The site on this bacterial lipocalin-like domain-containing protein mixes acidic side chains with aromatic and aliphatic ones. A binder must therefore cover nonpolar surface while accommodating carboxylates that are costly to strip of water. Here a series of nanobody (VHH) candidates is ranked against that site, each compared with the best design so far. All structures and effects on binding are computed predictions, and none is measured.

Target sequence: MEHLVQTKIKPFVGKWSILEMEAWDREYVNMEVPGYFSFNKDGRGSFQFGLVRGEMDCRLENVGGKARIEFSWEGQDELDPVNGRGWAVIEDEELRGRIFLHLGDDSGFRATRS

Starting nanobody: QVQLVETGGGLVQPGGSLRLSCTASGFSISRHAMHWVRQAPGKGLEWLSGITDSEDKTFYADSVKGRFTISRDNAKNTLYLQMNSLQPDDTAVYFCAKYSIGDGPRGFDYWGQGTQVTVSS

Structure prediction before any mutation:
């Protein structure tokens, strides 16, 4: 099982530019840098939107016959430590998913390959 | 008790200027990124500007860049928005906000009551 998960993460690997988030407008999302999610083939990754940035620990799952990347993350909102979880699928060549902050907000997102 | 109070709104003619103030109590603005947002009638919230704690860097939405200037006075625990060249499309309720993603809905944890800015054409 673990070796099959590793070989199936490849479609997610790379940098994805955020097109839209539910909770925050586009100008906030791109406030400091263009908002993004980036996945590495070793199952790690990173993201930033607005002043929120995090490092991801990813796992691949199969949900309803579709590959879904799921992650926990830790990072910061500027200087404040924060953490959470999220997930994404690839649909119509877009990365689509949801990110959750521990005991805080959550938001859907859509992104396109950079 | 955390509180943010906005003042300085009013009625102005197109091309006019206003300076908004936001005074915080219950926390120090010097330790947080602070933001201005607005809500026009029948519209959602629009992020306008932010100022960081760590480097005092300022950021602006394209719609206000060059016309609005965010600043703060940490000794007075007060955030400011200088608004120049106001146009009818700037008519809205203006809010200051502290952003902290761990404590509340929608990404901005603490809100003021807002101050109305009306630009009459």
């Amino acid at each position: 099982m673990e070796h099959l998960v590793q070989t199936k993460i490849k479609p997610f690997v790379g940098k994805w530019s955020i097109l839209e988030m539910e909770a925050w407008d586009r100008e906030y999302v791109n406030m400091e840098v263009p908002g993004y999610f980036s996945f590495n083939k070793d199952g790690r990754g990173s993201f930033q939107f607005g002043l929120v940035r995090g490092e991801m620990d990813c796992r691949l799952e199969n949900v309803g016959g579709k590959a879904r990347i799921e992650f926990s993350w830790e990072g910061q909102d500027e200087l404040d430590p924060v953490n959470g979880r999220g997930w994404a699928v690839i649909e119509d060549e877009e990365l689509r998913g949801r990110i959750f902050l521990h005991l805080g907000d959550d938001s859907g997102f859509r992104a396109t390959r950079s | 008790q955390v509180q943010l109070v906005e003042t300085g709104g009013g009625l102005v003619q197109p091309g006019g200027s206003l300076r908004l103030s936001c005074t915080a109590s219950g926390f120090s603005i010097s330790r947080h990124a602070m933001h201005w947002v607005r809500q026009a009638p029948g519209k959602g919230l629009e992020w306008l500007s932010g100022i960081t704690d760590s480097e005092d860097k300022t950021f602006y939405a394209d719609s206000v860049k060059g016309r609005f200037t965010i600043s703060r006075d940490n000794a007075k625990n007060t955030l400011y928005l200088q608004m120049n060249s106001l146009q009818p499309d700037d008519t809205a309720v203006y809010f200051c906000a502290k952003y902290s993603i761990g404590d509340g809905p929608r990404g901005f944890d603490y809100w003021g009551q807002g101050t109305q800015v009306t630009v009459s054409s």

Residues are numbered sequentially along each chain, not by an antibody scheme, and belong to the binder unless assigned to the target.

## Candidate 1: D53E and G102Q

The prediction for D53E with G102Q is that binding deteriorates. D53, in CDR2, makes a backbone hydrogen bond to target E78 and rests against target L79, while G102, in CDR3, grazes target H102 and G104. The candidate cannot be placed reliably, and neither change can be blamed alone.

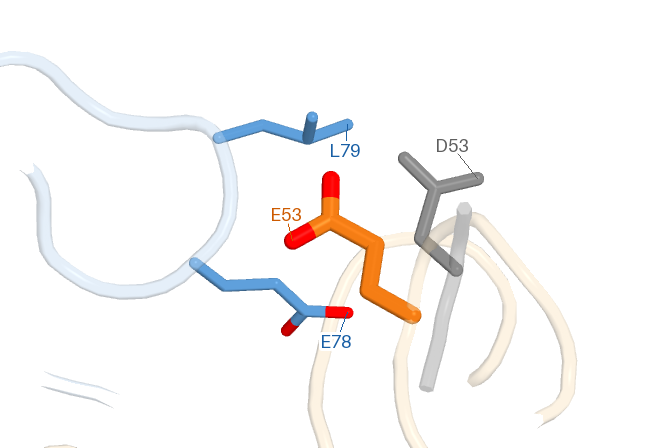
D53E beside target E78 and L79, with the old side chain gray, the new one orange and target residues blue. In every panel, a dashed line is a polar contact in that particular model; the text counts only contacts that most of the models share.

## Candidate 2: F59M

As long as F59M is included, the binder is expected to underperform the starting design. The CDR2 phenylalanine lies against target M31 and E32. Methionine yields no dependable pose, perhaps because a flexible chain replaces a flat ring poorly.

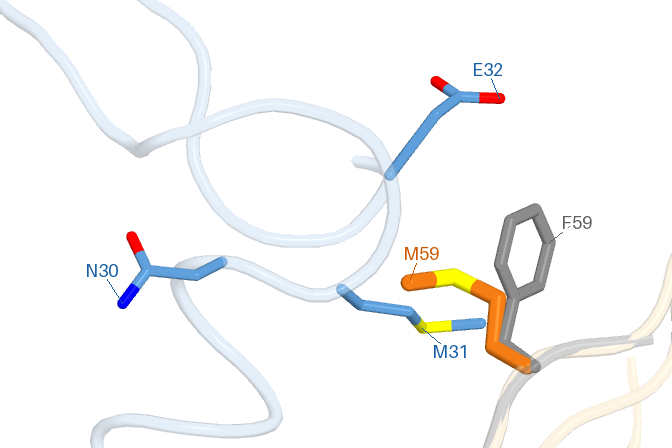
F59M laid onto the earlier pose, with target N30, M31 and E32.

## Candidate 3: R106D

If R106D is introduced, the target is predicted to find the binder a far looser partner. R106, in CDR3, only brushes target A23, W24 and D105. The new arrangement is uncertain, but reversing the charge near target D105 could create repulsion.

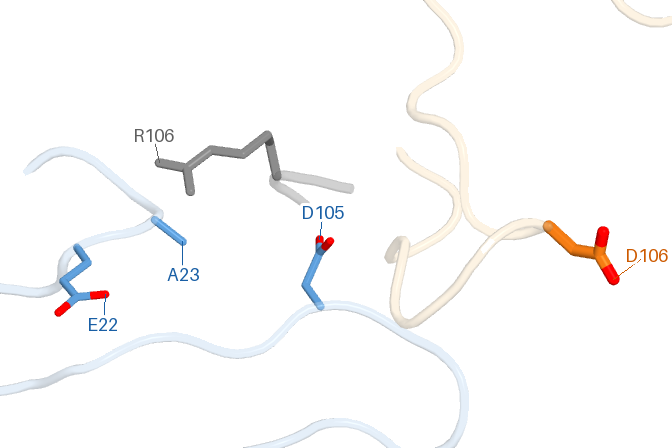
R106D laid onto the earlier pose, with target E22, A23 and D105.

## Candidate 4: S54E

Modelling S54E gives impaired binding. The CDR2 serine hydrogen-bonds to target E78, including through the backbone. Glutamate, for which no clear pose emerges, may crowd too much negative charge beside binder D53 and target E78.

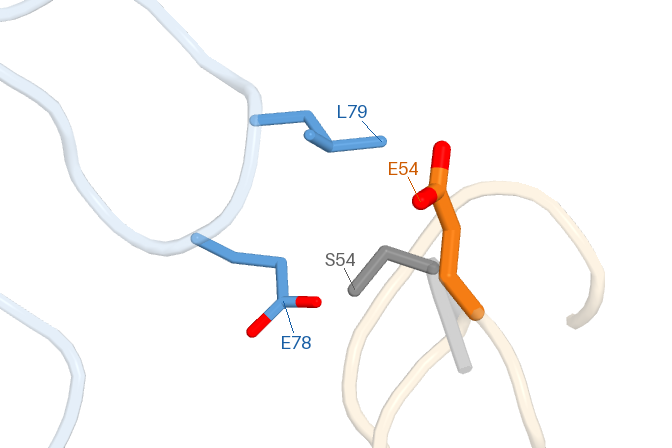
S54E with target E78 and L79.

## Candidate 5: R106I

For R106I, the conclusion is that predicted binding deteriorates sharply. Arginine's light contacts with target A23, W24 and D105 give way to an unresolved interface. Isoleucine is neutral, so repulsion cannot be the whole explanation at this position, and arginine itself seems to contribute.

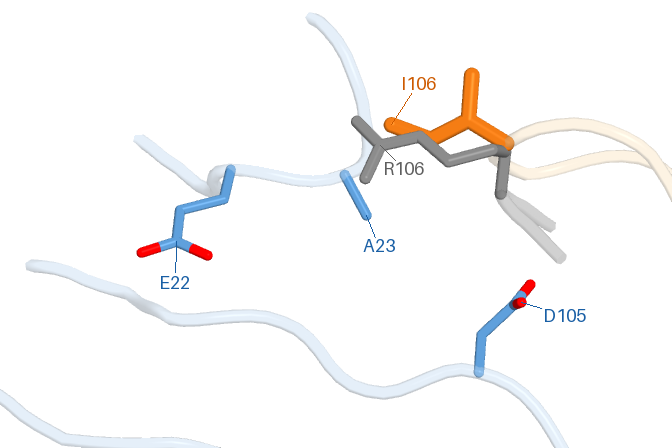
R106I laid onto the earlier pose, with target E22, A23 and D105.

## Candidate 6: G104S and G107Y

With G104S and G107Y included, the binder is predicted to trail the starting design. In CDR3, G104 has no persistent partner and G107 skims target D105. The candidate's placement is unreliable; either side chain might restrict a loop shape that glycine permits.

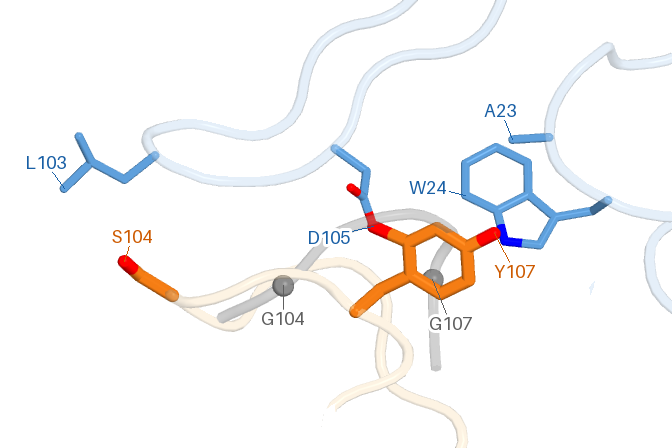
G107Y and G104S with target A23, W24, L103 and D105.

## Candidate 7: R106N

Building in R106N is expected to make the binder a looser partner. Asparagine keeps the position near target D105 polar, yet gives no secure pose. All the replacements tried here lose arginine's reach and positive charge, either of which may matter more than its faint contacts suggest.

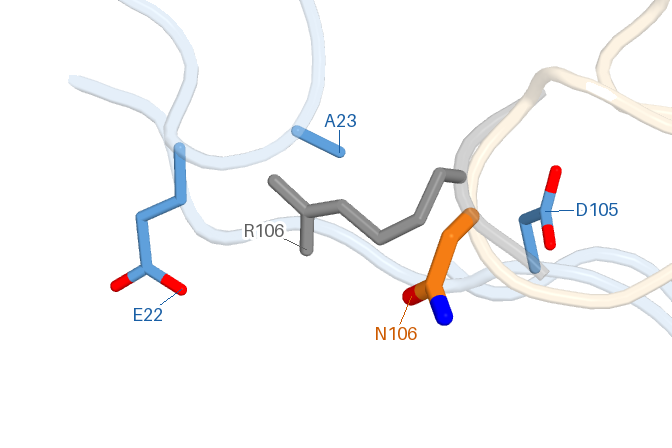
R106N with target E22, A23 and D105.

## Candidate 8: F59W

The computed result for F59W is impaired binding. Phenylalanine's fit against target M31 and E32 has no well-defined counterpart with tryptophan. Since methionine also fares worse, the surface appears to select for shape as well as nonpolar character.

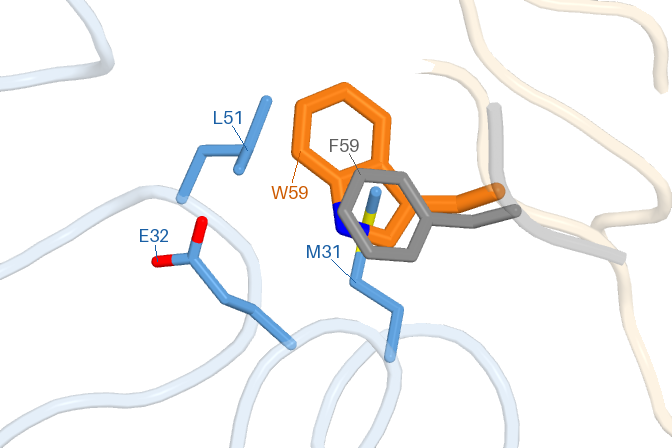
F59W with target M31, E32 and L51.

## Candidate 9: Y99F

The prediction for Y99F is that binding improves greatly. This CDR3 ring lies against target W24 and Y28 both before and after the change. Removing the hydroxyl plausibly spares the cost of burying a polar group in nonpolar surroundings. The gain comes even though A33 and D53 lose backbone hydrogen bonds to target E78 and I101 leaves target V52. Y99F is carried forward in the best design so far.

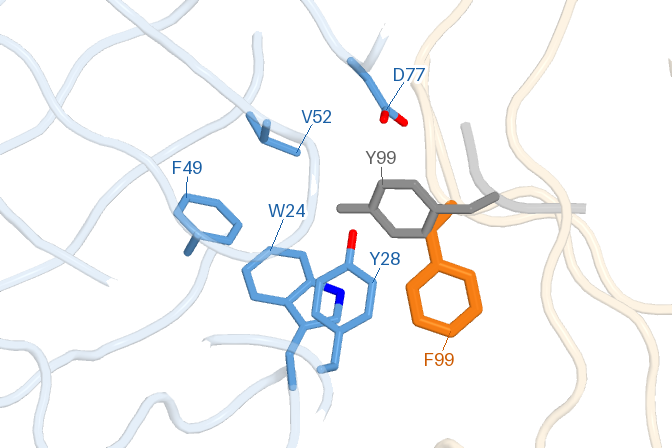
Y99F with target W24, Y28, F49, V52 and D77.

## Candidate 10: D103V

As long as D103V is present, the binder is expected to underperform the Y99F design. Neither aspartate nor valine at this CDR3 position touches the target consistently, so the contacts do not explain the loss.

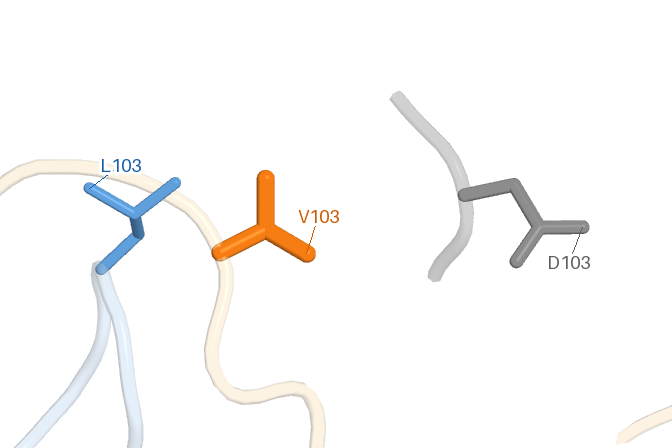
D103V near target L103, with the old binder laid onto the new pose.

## Candidate 11: S54K

If S54K is introduced, the target is predicted to find an essentially unchanged partner. Serine's hydrogen bond to target E78 is replaced by a backbone one, and D53 regains its own. Lysine forms no salt bridge, which may be why its charge brings no benefit. Serine is retained.

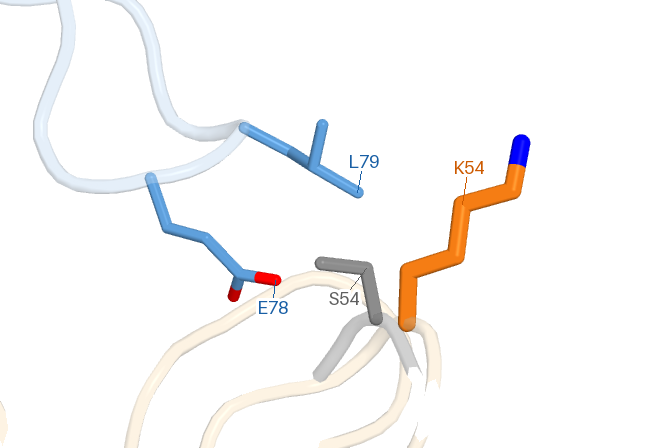
S54K with target E78 and L79.

## Candidate 12: F99E and P105I

Modelling F99E with P105I gives severely impaired binding. Beforehand, F99 sits against target W24 and Y28, and P105, also in CDR3, grazes target L103; afterwards no reliable pose is found. A carboxylate among aromatic rings is probably costly, although losing proline's rigidity may also contribute.

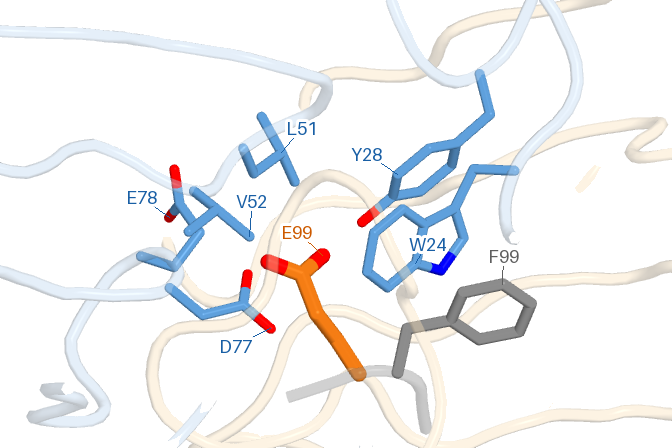
F99E laid onto the earlier pose, with target W24, Y28, L51, V52, D77 and E78.

## Candidate 13: G107Y

For G107Y alone, predicted binding deteriorates sharply. Glycine lightly touches target L103, G104 and D105, and the tyrosine candidate has no settled placement. This isolates a change previously paired with G104S and suggests that, in the Y99F design, the loop needs glycine's small size or backbone freedom.

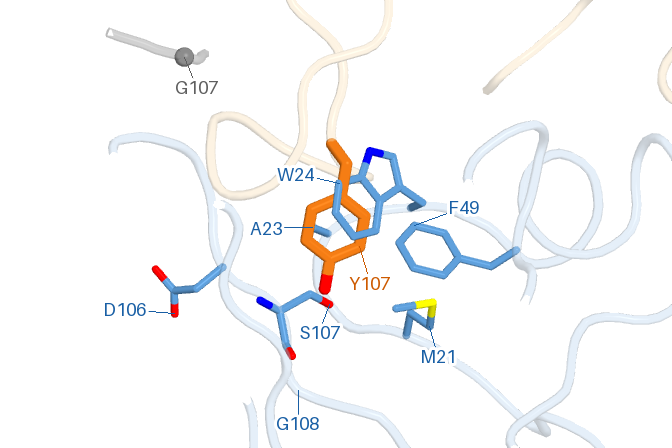
G107Y laid onto the earlier pose, with target residues including M21, A23, W24 and F49.

## Candidate 14: F59R

With F59R included, the binder is expected to fall far behind the best design so far. The ring now covers target L51 as well as M31 and E32. Arginine could in principle pair with target E32, but no trustworthy pose supports this, and the loss again points to phenylalanine's fit.

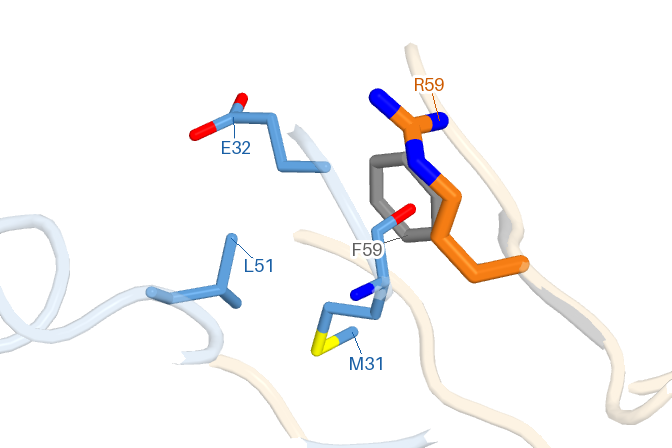
F59R laid onto the earlier pose, with target M31, E32 and L51.

## Candidate 15: I101F and G102V

Introducing I101F and G102V is predicted to make a far looser partner. In CDR3, I101 leans on target L101 and G102 just reaches target P81. Both replacements add bulk that may not fit, but the pose is uncertain and their effects cannot be separated.

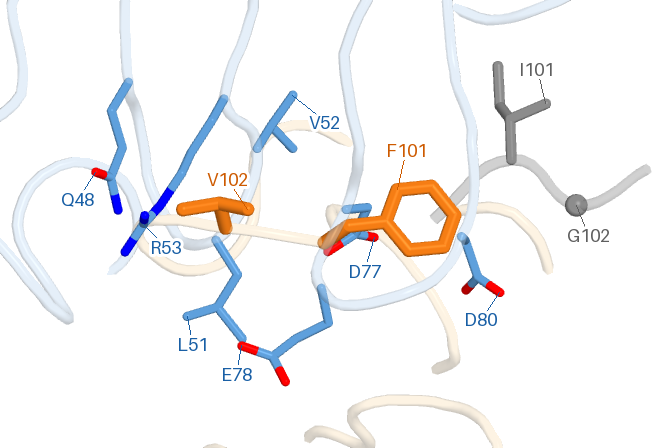
I101F and G102V laid onto the earlier pose, with target residues including L51, V52, D77 and D80.

## Candidate 16: K57R

The computed result for K57R is improved binding. This CDR2 lysine pairs with target E32 in the starting design but has no lasting contact in the Y99F design. Arginine restores the salt bridge, plausibly because its longer side chain and broad guanidinium group meet the carboxylate more easily. The close approach of like charges between D53 and target E78 also disappears. K57R joins Y99F in the best design so far.

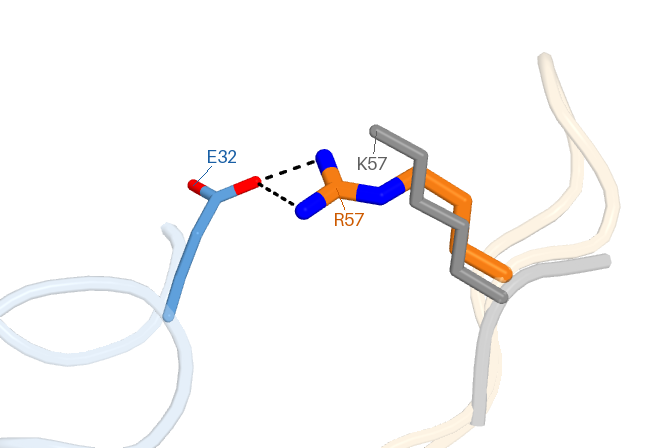
K57R with target E32.

## Candidate 17: A33Y and F99Y

The prediction for A33Y with F99Y is that binding deteriorates. In CDR1, alanine only brushes target L51 and E78, whereas Y33 presses on both and on target L79. F99 contacts target W24, Y28, V52, D77 and L101, of which Y99 keeps only Y28.

The binder also shifts. H35 trades target Y28 and M31 for a hydrogen bond to target E78, I101 gains target W24 and V52, and H32 loses its hydrogen bond to target D80. Restoring the hydroxyl is probably unfavorable, given candidate 9, but the share due to A33Y is unknown.

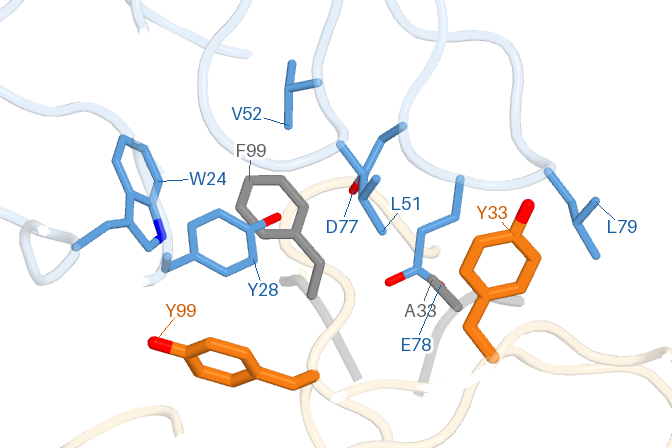
F99Y and A33Y with target W24, Y28, L51, V52, D77, E78 and L79.

## Candidate 18: H35L

As long as H35L is included, the binder is expected to underperform the best design so far by a wide margin. The CDR1 histidine nestles against target Y28 and M31. Leucine leaves the pose undetermined, suggesting that the flatness or polarity of the imidazole ring matters.

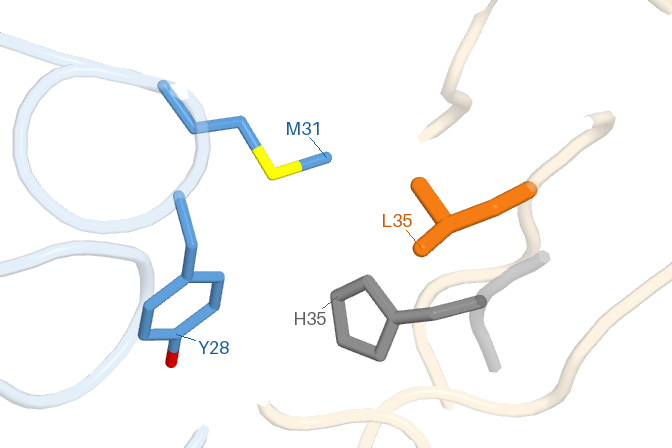
H35L laid onto the earlier pose, with target Y28 and M31.

## Candidate 19: D53V and S54E

If D53V and S54E are introduced together, the target is predicted to find a tighter partner. V53 keeps aspartate's backbone hydrogen bond to target E78 and its contact with target L79, and adds packing against E78. S54 has no stable contact at this stage, whereas E54 makes a backbone hydrogen bond to target E78, despite their like charges, and rests on target L79. F59 loses touch with target L51.

S54E alone fared worse in the starting design, so removing the neighboring aspartate may make its charge tolerable. However, the background also differs, and D53V is never tested alone. Both changes are kept.

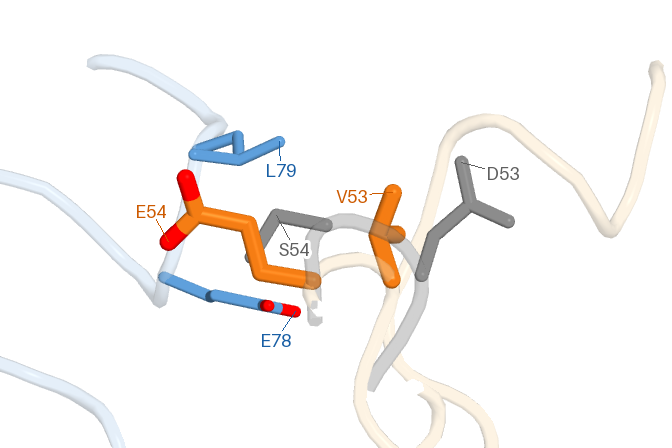
D53V and S54E with target E78 and L79.

## What the predictions favor

The best design overall carries D53V, S54E, K57R and Y99F. It has a confidently modelled interface and is predicted to bind far better than the starting nanobody.

Its sequence: QVQLVETGGGLVQPGGSLRLSCTASGFSISRHAMHWVRQAPGKGLEWLSGITVEEDRTFYADSVKGRFTISRDNAKNTLYLQMNSLQPDDTAVYFCAKFSIGDGPRGFDYWGQGTQVTVSS

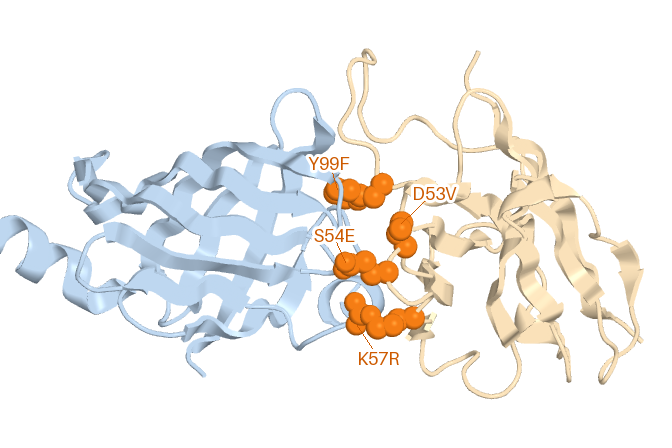
The whole final complex, with the target pale blue, the binder pale orange and side chains that differ from the start as orange spheres.

The predictions favor an interface built around rings of particular shapes. Phenylalanine at binder position 99 meets target W24, V52, D77 and L101, H35 lies on target Y28 and M31, and F59 covers target M31 and E32. Aliphatic I101 extends the nonpolar contact to target V82. Framework W47, A61 and D62 engage the region around target E27, while H32 and F108 meet target D80 and D105 respectively, though these positions are never varied.

Toward the target's acids, placement seems to count for more than charge alone. The predictions favor arginine at 57 opposite target E32, and the V53 and E54 pair, which meets target E78 and L79 through backbone hydrogen bonds and packing. They also favor keeping D103, R106 and G107, despite little or no direct contact. They disfavor a hydroxyl, and probably a charge, at 99, methionine, tryptophan or arginine at 59, leucine at 35, and bulk at 107 and possibly at the other CDR3 glycines.